# A minibinder against an Actinomycetes helix-turn-helix regulator

Target, a helix-turn-helix transcriptional regulator from Actinomycetes: MPHASPLERALAERLGLTLRTLREERGLTQEVVAQRSDISRQHLQLLEAGIARRQSREPSNPRIGTLVALAGTLGVPVAQLVDDVFGRQAG

Starting binder, 89 residues: MSIIDKYEEYFKKVVELVKNNEKYKGEIEFSKTALEVFKKERKIDPKIAEEVARYFIKQGLLDLLEALEDVGKEDSEVAKEVKKLKKKV

Predicted complex (target, then binder):
């Protein structure tokens, strides 16, 4: 049984907030961003919510390739996305 | 040896094996940047840095291994190295 730590949940939530903030700042819909990143709109919706599965609500931990595609779609350097999510600064 | 150092050793082997594959260029850049972040955060709070790295490494190793398996379909030397690396995972 997967055991998500509070840190894992916090990181997943920070990723979701980061992605949603970047998308909304650019005036883009979830559908457009998902299409351009080659993921489903439902997948992006879950990522922005910080969860991997709606039923279990376990924290998301997306593939690196998904994050790279999203960074490209949102027009941000990969380094910025990594620092925003995995760096010490939360706000 | 910290998980960050173990991941760096693993990452260096993976990069050498897939460096000529444009498909995985983004994943390599992401992983390299993440290692730099983990090392910076370790200087501030090594316990938290280790936990963050453990979160990333779980998925990051799977993605890099998938890249190696894909390249190994066309390169028998890569396929041999993938088998060795999978025994460690």
């Amino acid at each position: 049984m997967p055991h998500a730590s509070p840190l894992e949940r916090a990181l997943a939530e920070r990723l979701g907030l980061t992605l949603r903030t970047l998308r909304e700042e650019r005036g883009l819909t979830q559908e457009v961003v998902a299409q351009r990143s080659d993921i489903s709109r439902q997948h992006l919706q879950l990522l922005e919510a910080g969860i991997a599965r709606r039923q279990s609500r376990e924290p998301s931990n997306p593939r690196i390739g998904t994050l790279v595609a999203l960074a490209g779609t949102l027009g941000v350097p990969v380094a910025q996305l990594v620092d925003d999510v995995f760096g010490r600064q939360a706000g | 040896m910290s998980i960050i150092d173990k991941y760096e050793e693993y990452f260096k082997k993976v990069v050498e094996l897939v460096k000529n594959n444009e498909k995985y260029k983004g994943e390599i850049e992401f992983s390299k940047t993440a290692l730099e972040v983990f090392k910076k955060e370790r200087k501030i709070d090594p316990k938290i840095a280790e936990e963050v790295a453990r979160y990333f490494i779980k998925q990051g190793l799977l993605d890099l291994l998938e890249a190696l398996e894909d390249v190994g379909k066309e390169d028998s030397e890569v396929a041999k190295e993938v088998k060795k690396l999978k025994k460690k995972v």

The site on the target centred on a hydrophobic patch formed by Ile64, Leu67, Val68, Val78, Val82 and Phe86, with Leu7 and Leu11 alongside. Around it lay Glu8, Asp83, Arg88 and a loop running from Ser60 to Arg63. The binder's helix 2 crossed the patch, while its helix 3 ran from the target's Leu7 to that loop.

All structures here were computed rather than measured, so every effect on binding is a prediction. Each round made one substitution in the binder and compared the result with the parent, meaning the best design up to that point.

## Helix 3, from the target's Glu8 to Arg63

Round 1 changed Tyr55 to Glu, and the variant came out behind in the prediction. The tyrosine had rested against the target's Glu8, Leu11, Asn61 and Phe86, hydrogen bonded to the backbone of Ser60, and reached Asn61 with a hydrogen bond from its own backbone. With glutamate, the complex could not be modelled with confidence. The likely reasons were the loss of a broad aromatic surface and the arrival of a negative charge near the target's Glu8. Tyr55 stayed.

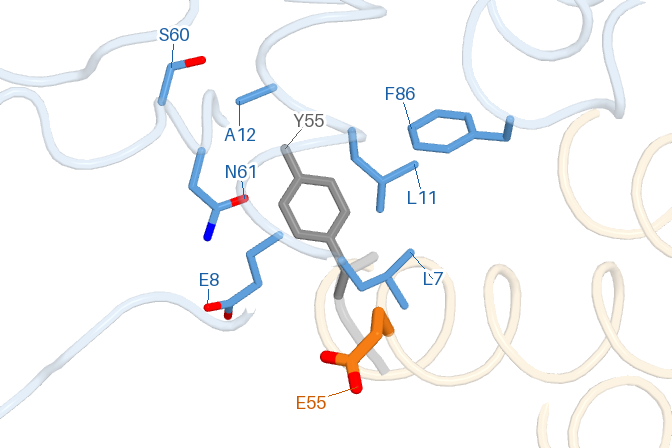
Tyr55 to Glu, with the old side chain in gray, the new one in orange, and target residues including Glu8, Leu11, Asn61 and Phe86 in blue. In every panel, a dashed line is a polar contact in that particular model; the description keeps to bonds found in a majority of the models.

In round 2, Leu62 to Lys came out ahead in the prediction and became the parent. The leucine had made no consistent contact with the target, and the lysine only grazed the target's Arg63. So light a touch did not explain the gain, though a polar side chain may have suited this edge of the interface better than a hydrophobic one.

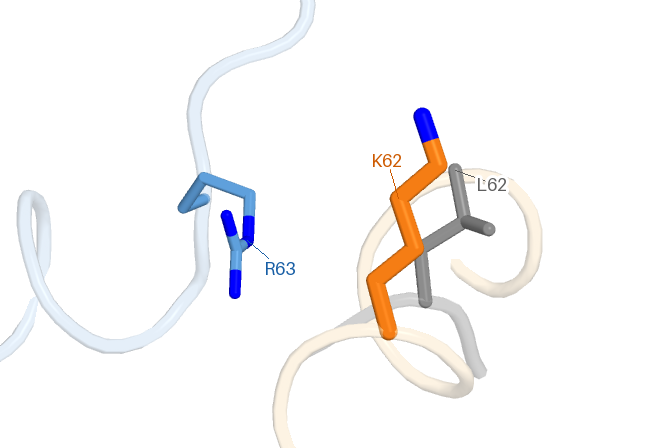
Leu62 to Lys, shown with the target's Arg63.

Round 3 tried Lys58 to His, which fell behind the parent and was dropped. The lysine had formed a salt bridge with the target's Glu8, whereas histidine, shorter and mostly uncharged, found no lasting partner. Binder helix 2 also lost contacts with the target's Gly65, Val68 and Arg88, so the cost may have reflected a wider shift as well as the missing charge pair.

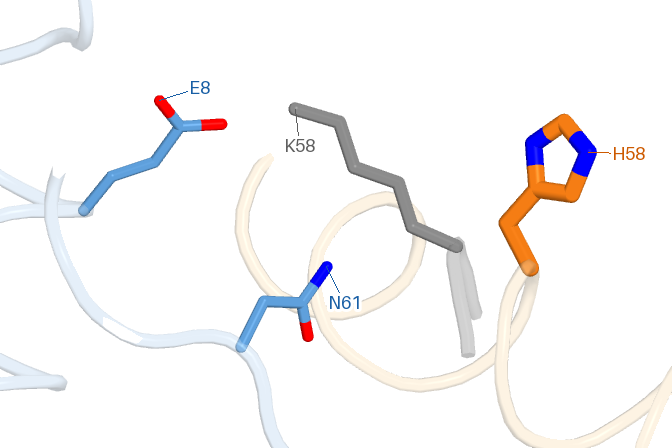
Lys58 to His, shown with the target's Glu8 and Asn61.

## Helix 2 and the hydrophobic patch

Gly26 to Leu, in round 4, came out far behind in the prediction. The glycine had just brushed the target's Val68, and with leucine there was no reliable placement of the binder. Glycine has no side chain and lets a helix approach another surface closely, so leucine probably needed room that was not available. The parent kept Gly26.

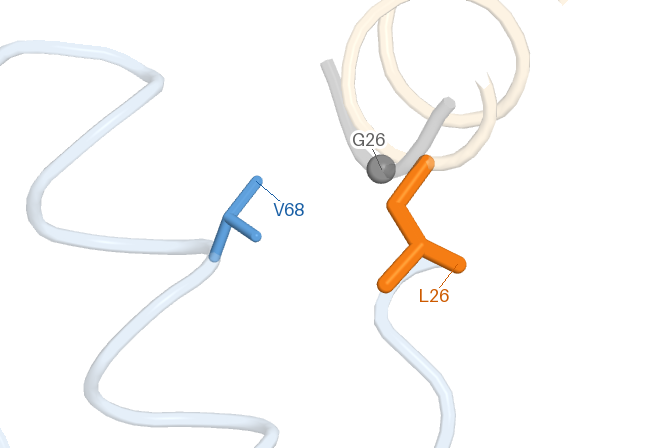
Gly26 to Leu, shown with the target's Val68.

Round 5 took Thr33 to His, and the prediction put it ahead, making it the new parent. The threonine had lain against the target's Ala79 and Val82. Histidine kept those contacts and added a hydrogen bond to the target's Asp83. A polar ring was a plausible fit where the hydrophobic patch met an acidic residue, although this comparison could not establish that the bond produced the gain.

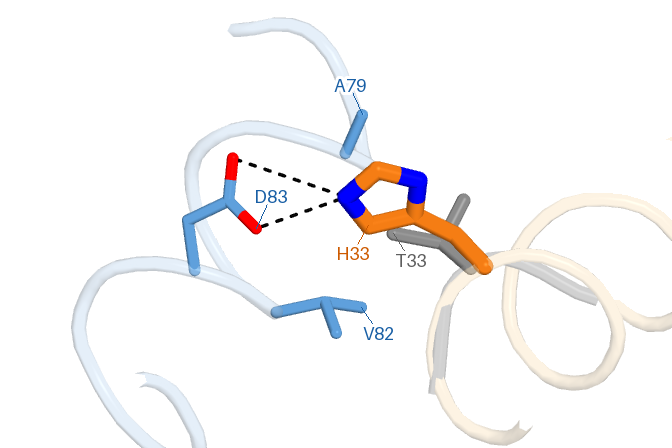
Thr33 to His, shown with the target's Ala79, Val82 and Asp83.

With Phe30 to Met, round 6 came out ahead, and the substitution was carried forward. The phenylalanine had sat in the middle of the target's patch, touching Ile64, Leu67, Val68, Val78, Val82 and Phe86. Methionine kept all of these except Phe86. The binder's Glu27 also gained contact with the target's Val68, while the binder's Glu41 stopped leaning on the target's Arg88. A flexible hydrophobic chain may have let helix 2 settle more comfortably than the rigid ring had.

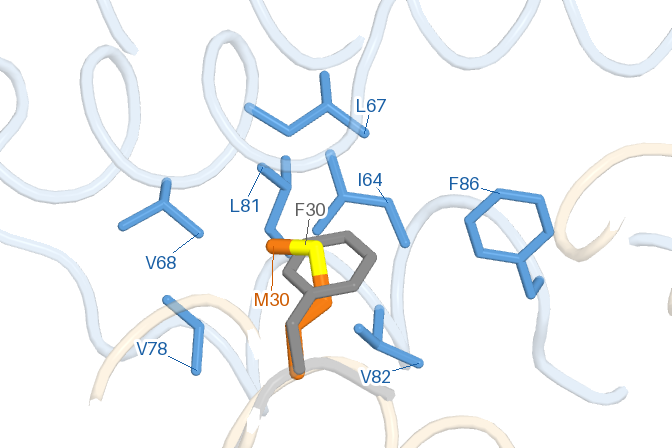
Phe30 to Met, shown with target residues including Ile64, Leu67, Val68, Val78, Val82 and Phe86.

## Near the target's Ile64 and Asp83

Round 7 changed Tyr7 to Gly on helix 1 and finished far behind the parent. The tyrosine had only skimmed the target's Ile64. Glycine lost that touch, and the binder's Lys62 lost both its packing and its backbone hydrogen bond with the target's Arg63. Glycine favors helices poorly and leaves a gap where a large ring stood, so the damage probably began in the binder's own fold. Tyr7 was retained.

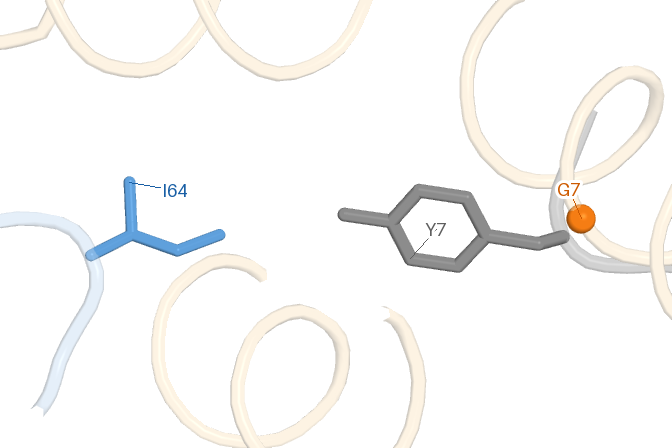
Tyr7 to Gly, shown with the target's Ile64.

His33 to Ala came out level with the parent in round 8, so histidine stayed. Alanine still touched the target's Ala79 and Val82 but gave up the packing and hydrogen bond with Asp83. Elsewhere, the binder's Glu41 regained contact with the target's Arg88, while the binder's Glu29 left the target's Val78 and Lys62 lost its backbone bond to Arg63. The Asp83 hydrogen bond therefore looked dispensable. Histidine's earlier advantage may have come partly from removing threonine, whose branched side chain is less suited to a helix.

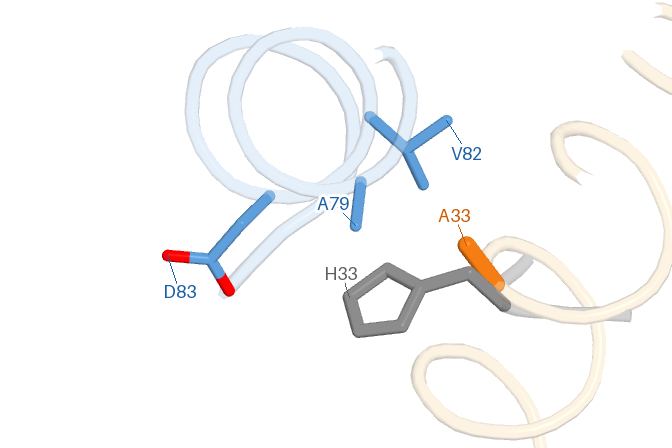
His33 to Ala, shown with the target's Ala79, Val82 and Asp83.

## The target's loop around Arg63

In round 9, Asp63 to Glu came out behind in the prediction and was set aside. The binder's aspartate had formed a salt bridge with the target's Arg63, lain against Arg63 and Ile64, and hydrogen bonded to the backbone of Ile64 and Gly65. Glutamate reproduced all of this, but the neighboring binder residue Lys62 lost its contacts with Arg63. A carboxylate is well suited to backbone NH groups at the start of a helix, and the longer side chain may have reached them only by nudging the binder outward.

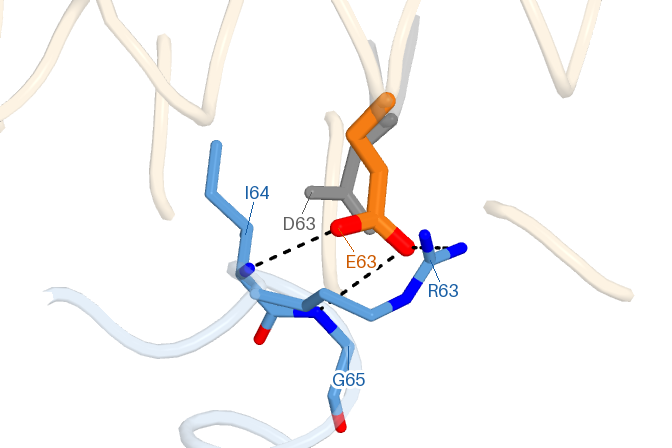
Asp63 to Glu, shown with the target's Arg63, Ile64 and Gly65.

Round 10 changed Gln59 to Arg, and the parent stayed ahead. Like glutamine, arginine lay along the target's Asn61, Pro62 and Arg63 and hydrogen bonded to the backbone of Asn61. Only the backbone bond from the binder's Lys62 to Arg63 disappeared, and it had also gone in round 8 without a net penalty. The contacts left this result unexplained, although extra bulk and positive charge beside the target's Arg63 were possible causes.

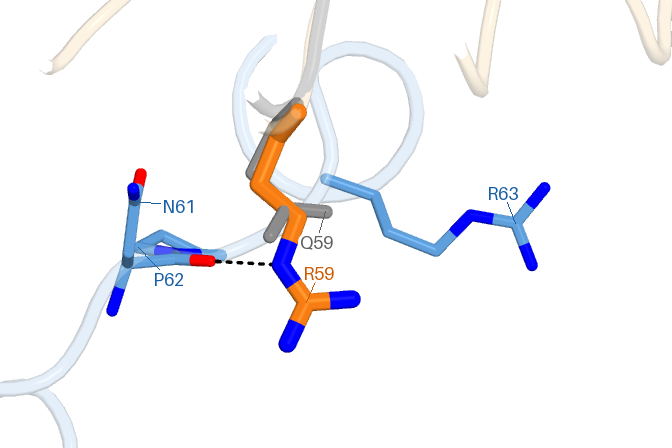
Gln59 to Arg, shown with the target's Asn61, Pro62 and Arg63.

## The patch and the binder's supporting helices

Round 11 tested Met30 to Asp, which came out far behind and was discarded. The methionine had nestled among the target's Ile64, Leu67, Val68, Val78 and Val82, while the aspartate variant gave no trustworthy model of the complex. Burying a carboxylate there would strip away its water without supplying a polar partner. Together with the phenylalanine result, this suggested that position 30 needed a hydrophobic side chain, with shape deciding between candidates.

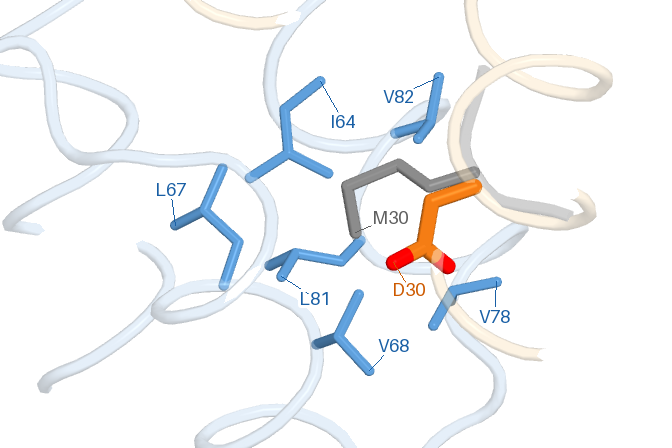
Met30 to Asp, laid onto the parent's pose, with target residues including Ile64, Leu67, Val68, Val78 and Val82.

The prediction placed Val18 to Ile ahead in round 12, and it became the parent. Neither side chain on helix 1 made steady contact with the target. The binder's Val37 gained contact with the target's Val82, and the binder's Lys62 lost its backbone bond to Arg63. The effect was presumably indirect, perhaps from the slightly larger side chain improving packing within the binder.

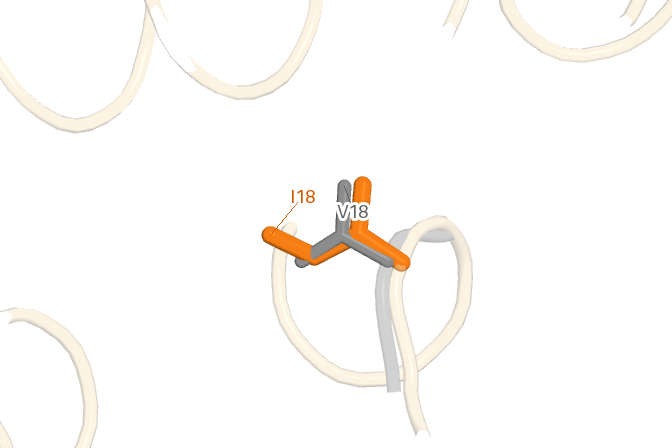
Val18 to Ile, with no target residue near enough to be drawn.

Round 13, Glu66 to Pro, ended far behind in the prediction. The glutamate had formed a salt bridge with the target's Arg63, which proline could not replace, and the binder's Phe38 also lost contact with the target's Phe86. Proline lacks the backbone NH that holds a helix together, so it may have distorted helix 3 as well as removing the charge. The round could not separate those effects, and Glu66 stayed.

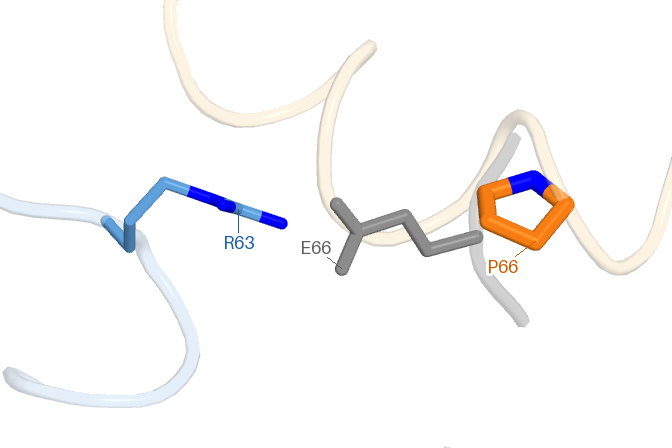
Glu66 to Pro, shown with the target's Arg63.

His33 to Phe left the round 14 variant far behind the parent, which kept its histidine. That residue had touched the target's Ala79, Val82 and Asp83 and hydrogen bonded to Asp83. With phenylalanine, the binder's position on the target became uncertain. Since alanine had managed without the hydrogen bond, the likelier problem was a larger, wholly nonpolar ring crowded against the aspartate.

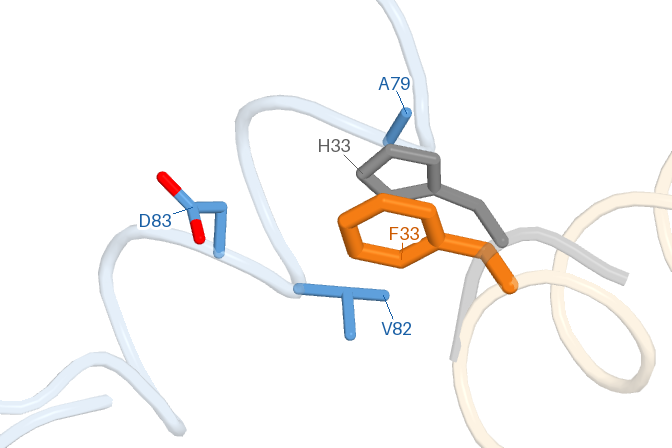
His33 to Phe, shown with the target's Ala79, Val82 and Asp83.

## The rim of the interface

In round 15, Val52 to Ile came out about even with the parent and was not adopted. The valine had touched the target's Leu7, Leu11 and Phe86. Isoleucine kept only Phe86, and the binder's Val37 lost contact with the target's Val82. Either branched hydrophobic residue seemed acceptable here, and the Val37 contact gained in round 12 appeared to count for little by itself.

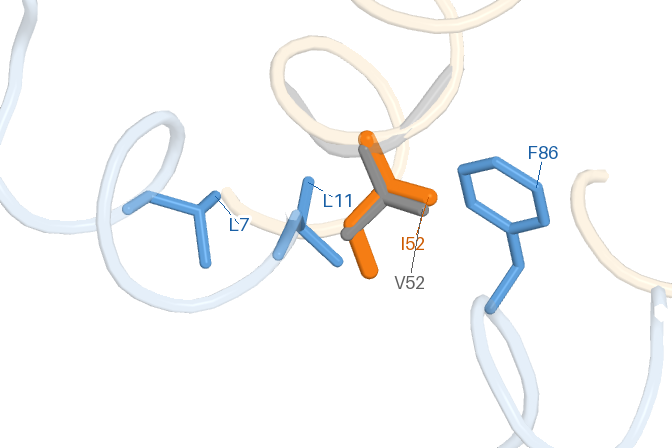
Val52 to Ile, shown with the target's Leu7, Leu11 and Phe86.

Round 16 changed Gln59 to Glu and came out behind, leaving glutamine in place. Glutamate still lay along the target's Asn61, Pro62 and Arg63 but lost the hydrogen bond to the Asn61 backbone, plausibly because it lacked glutamine's amide donor. The binder's Val37, Lys58 and Lys62 also lost their respective contacts with the target's Val82, Glu8 and Arg63. Arginine had kept the Asn61 bond and still trailed, so the position seemed to prefer a neutral donor of glutamine's size.

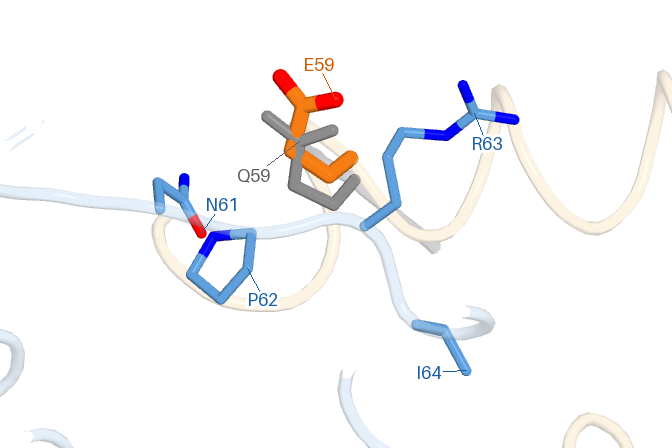
Gln59 to Glu, shown with the target's Asn61, Pro62, Arg63 and Ile64.

Glu41 to Gln made no clear difference to the prediction in round 17, and the parent was kept. The glutamate had formed a salt bridge with the target's Arg88 in the starting design, but by now only brushed the stretch from Phe86 to Gln89. Glutamine added a hydrogen bond to the Phe86 backbone, while the binder's Val37, Phe38 and Lys58 lost contact with the target's Val82, Phe86 and Glu8, respectively. A negative charge appeared unnecessary at this edge.

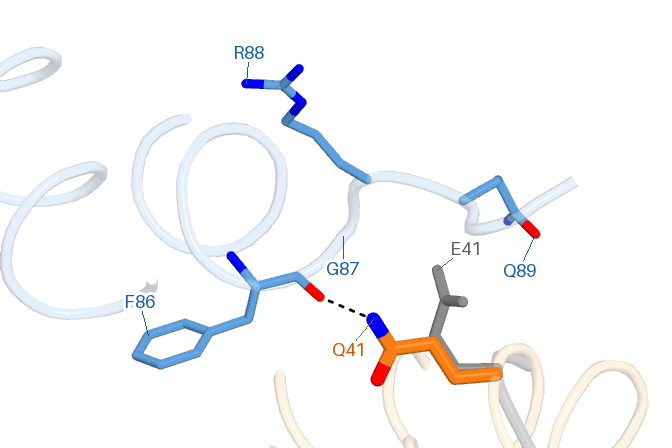
Glu41 to Gln, shown with the target's Phe86, Gly87, Arg88 and Gln89.

Round 18 tried Glu27 to Leu, which came out level and was not carried forward. The glutamate had lain against the target's Ile64, Gly65 and Val68, whereas leucine touched only Ile64. The binder's Val37, Phe38 and Lys58 lost the same contacts as in round 17. Making this position more hydrophobic brought no predicted benefit, perhaps because the carbon portion of glutamate already covered the edge of the patch.

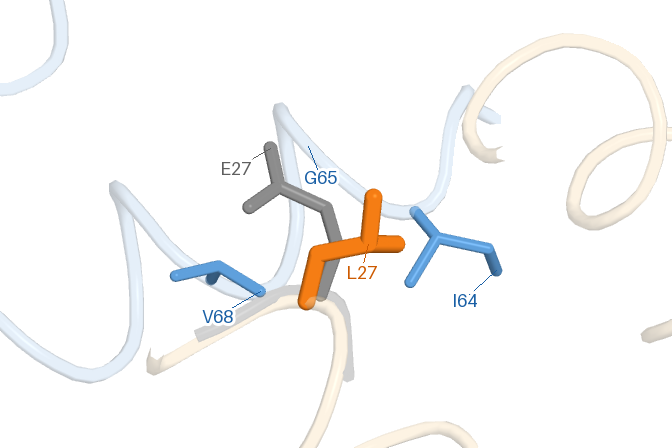
Glu27 to Leu, shown with the target's Ile64, Gly65 and Val68.

## The resulting design and the target's preferences

The best design overall was the parent established in round 12. It carried Val18 to Ile, Phe30 to Met, Thr33 to His and Leu62 to Lys, came out far ahead of the start in the prediction, and had a confidently modelled interface.

Its sequence: MSIIDKYEEYFKKVVELIKNNEKYKGEIEMSKHALEVFKKERKIDPKIAEEVARYFIKQGLKDLLEALEDVGKEDSEVAKEVKKLKKKV

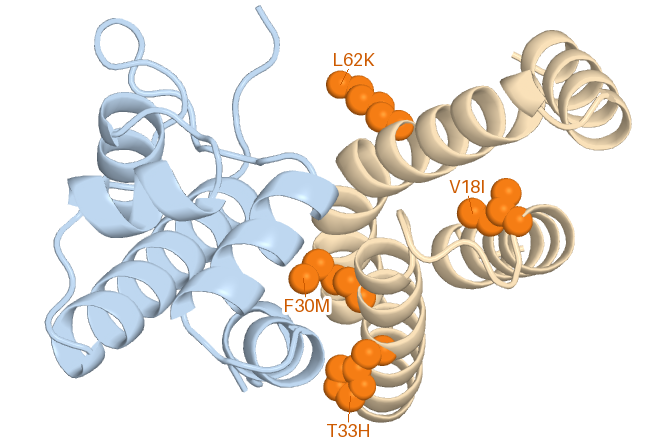
The whole final complex, with the target in pale blue, the binder in pale orange, and side chains that differ from the start as orange spheres.

On the target's hydrophobic patch, the predictions favored a nonpolar side chain at binder position 30, with methionine ahead of phenylalanine and aspartate far behind. Beside it, they favored glycine over leucine at 26, and histidine or alanine at 33. The binder's Tyr55 linked the target's Leu11 and Phe86 to the loop, supported by valine or isoleucine at 52 and by Phe56, which was never varied.

Along the target's loop, the predictions favored precisely sized polar residues on the binder: neutral Gln59 against the Asn61 backbone, short Asp63 against Arg63 and the Ile64 and Gly65 backbone, and Glu66 paired with Arg63. Lysine was preferred at 62 and also at 58, although the latter's salt bridge with the target's Glu8 vanished in some variants that held level. Binder positions 27 and 41 tolerated the alternatives tried, while Tyr7 and Ile18 seemed to matter through the binder's own fold.

The predictions argued against acidic replacements at binder positions 30, 55 and 59, bulky nonpolar residues at 26 and 33, longer side chains at 59 and 63, and the helix-weakening glycine at 7 or proline at 66.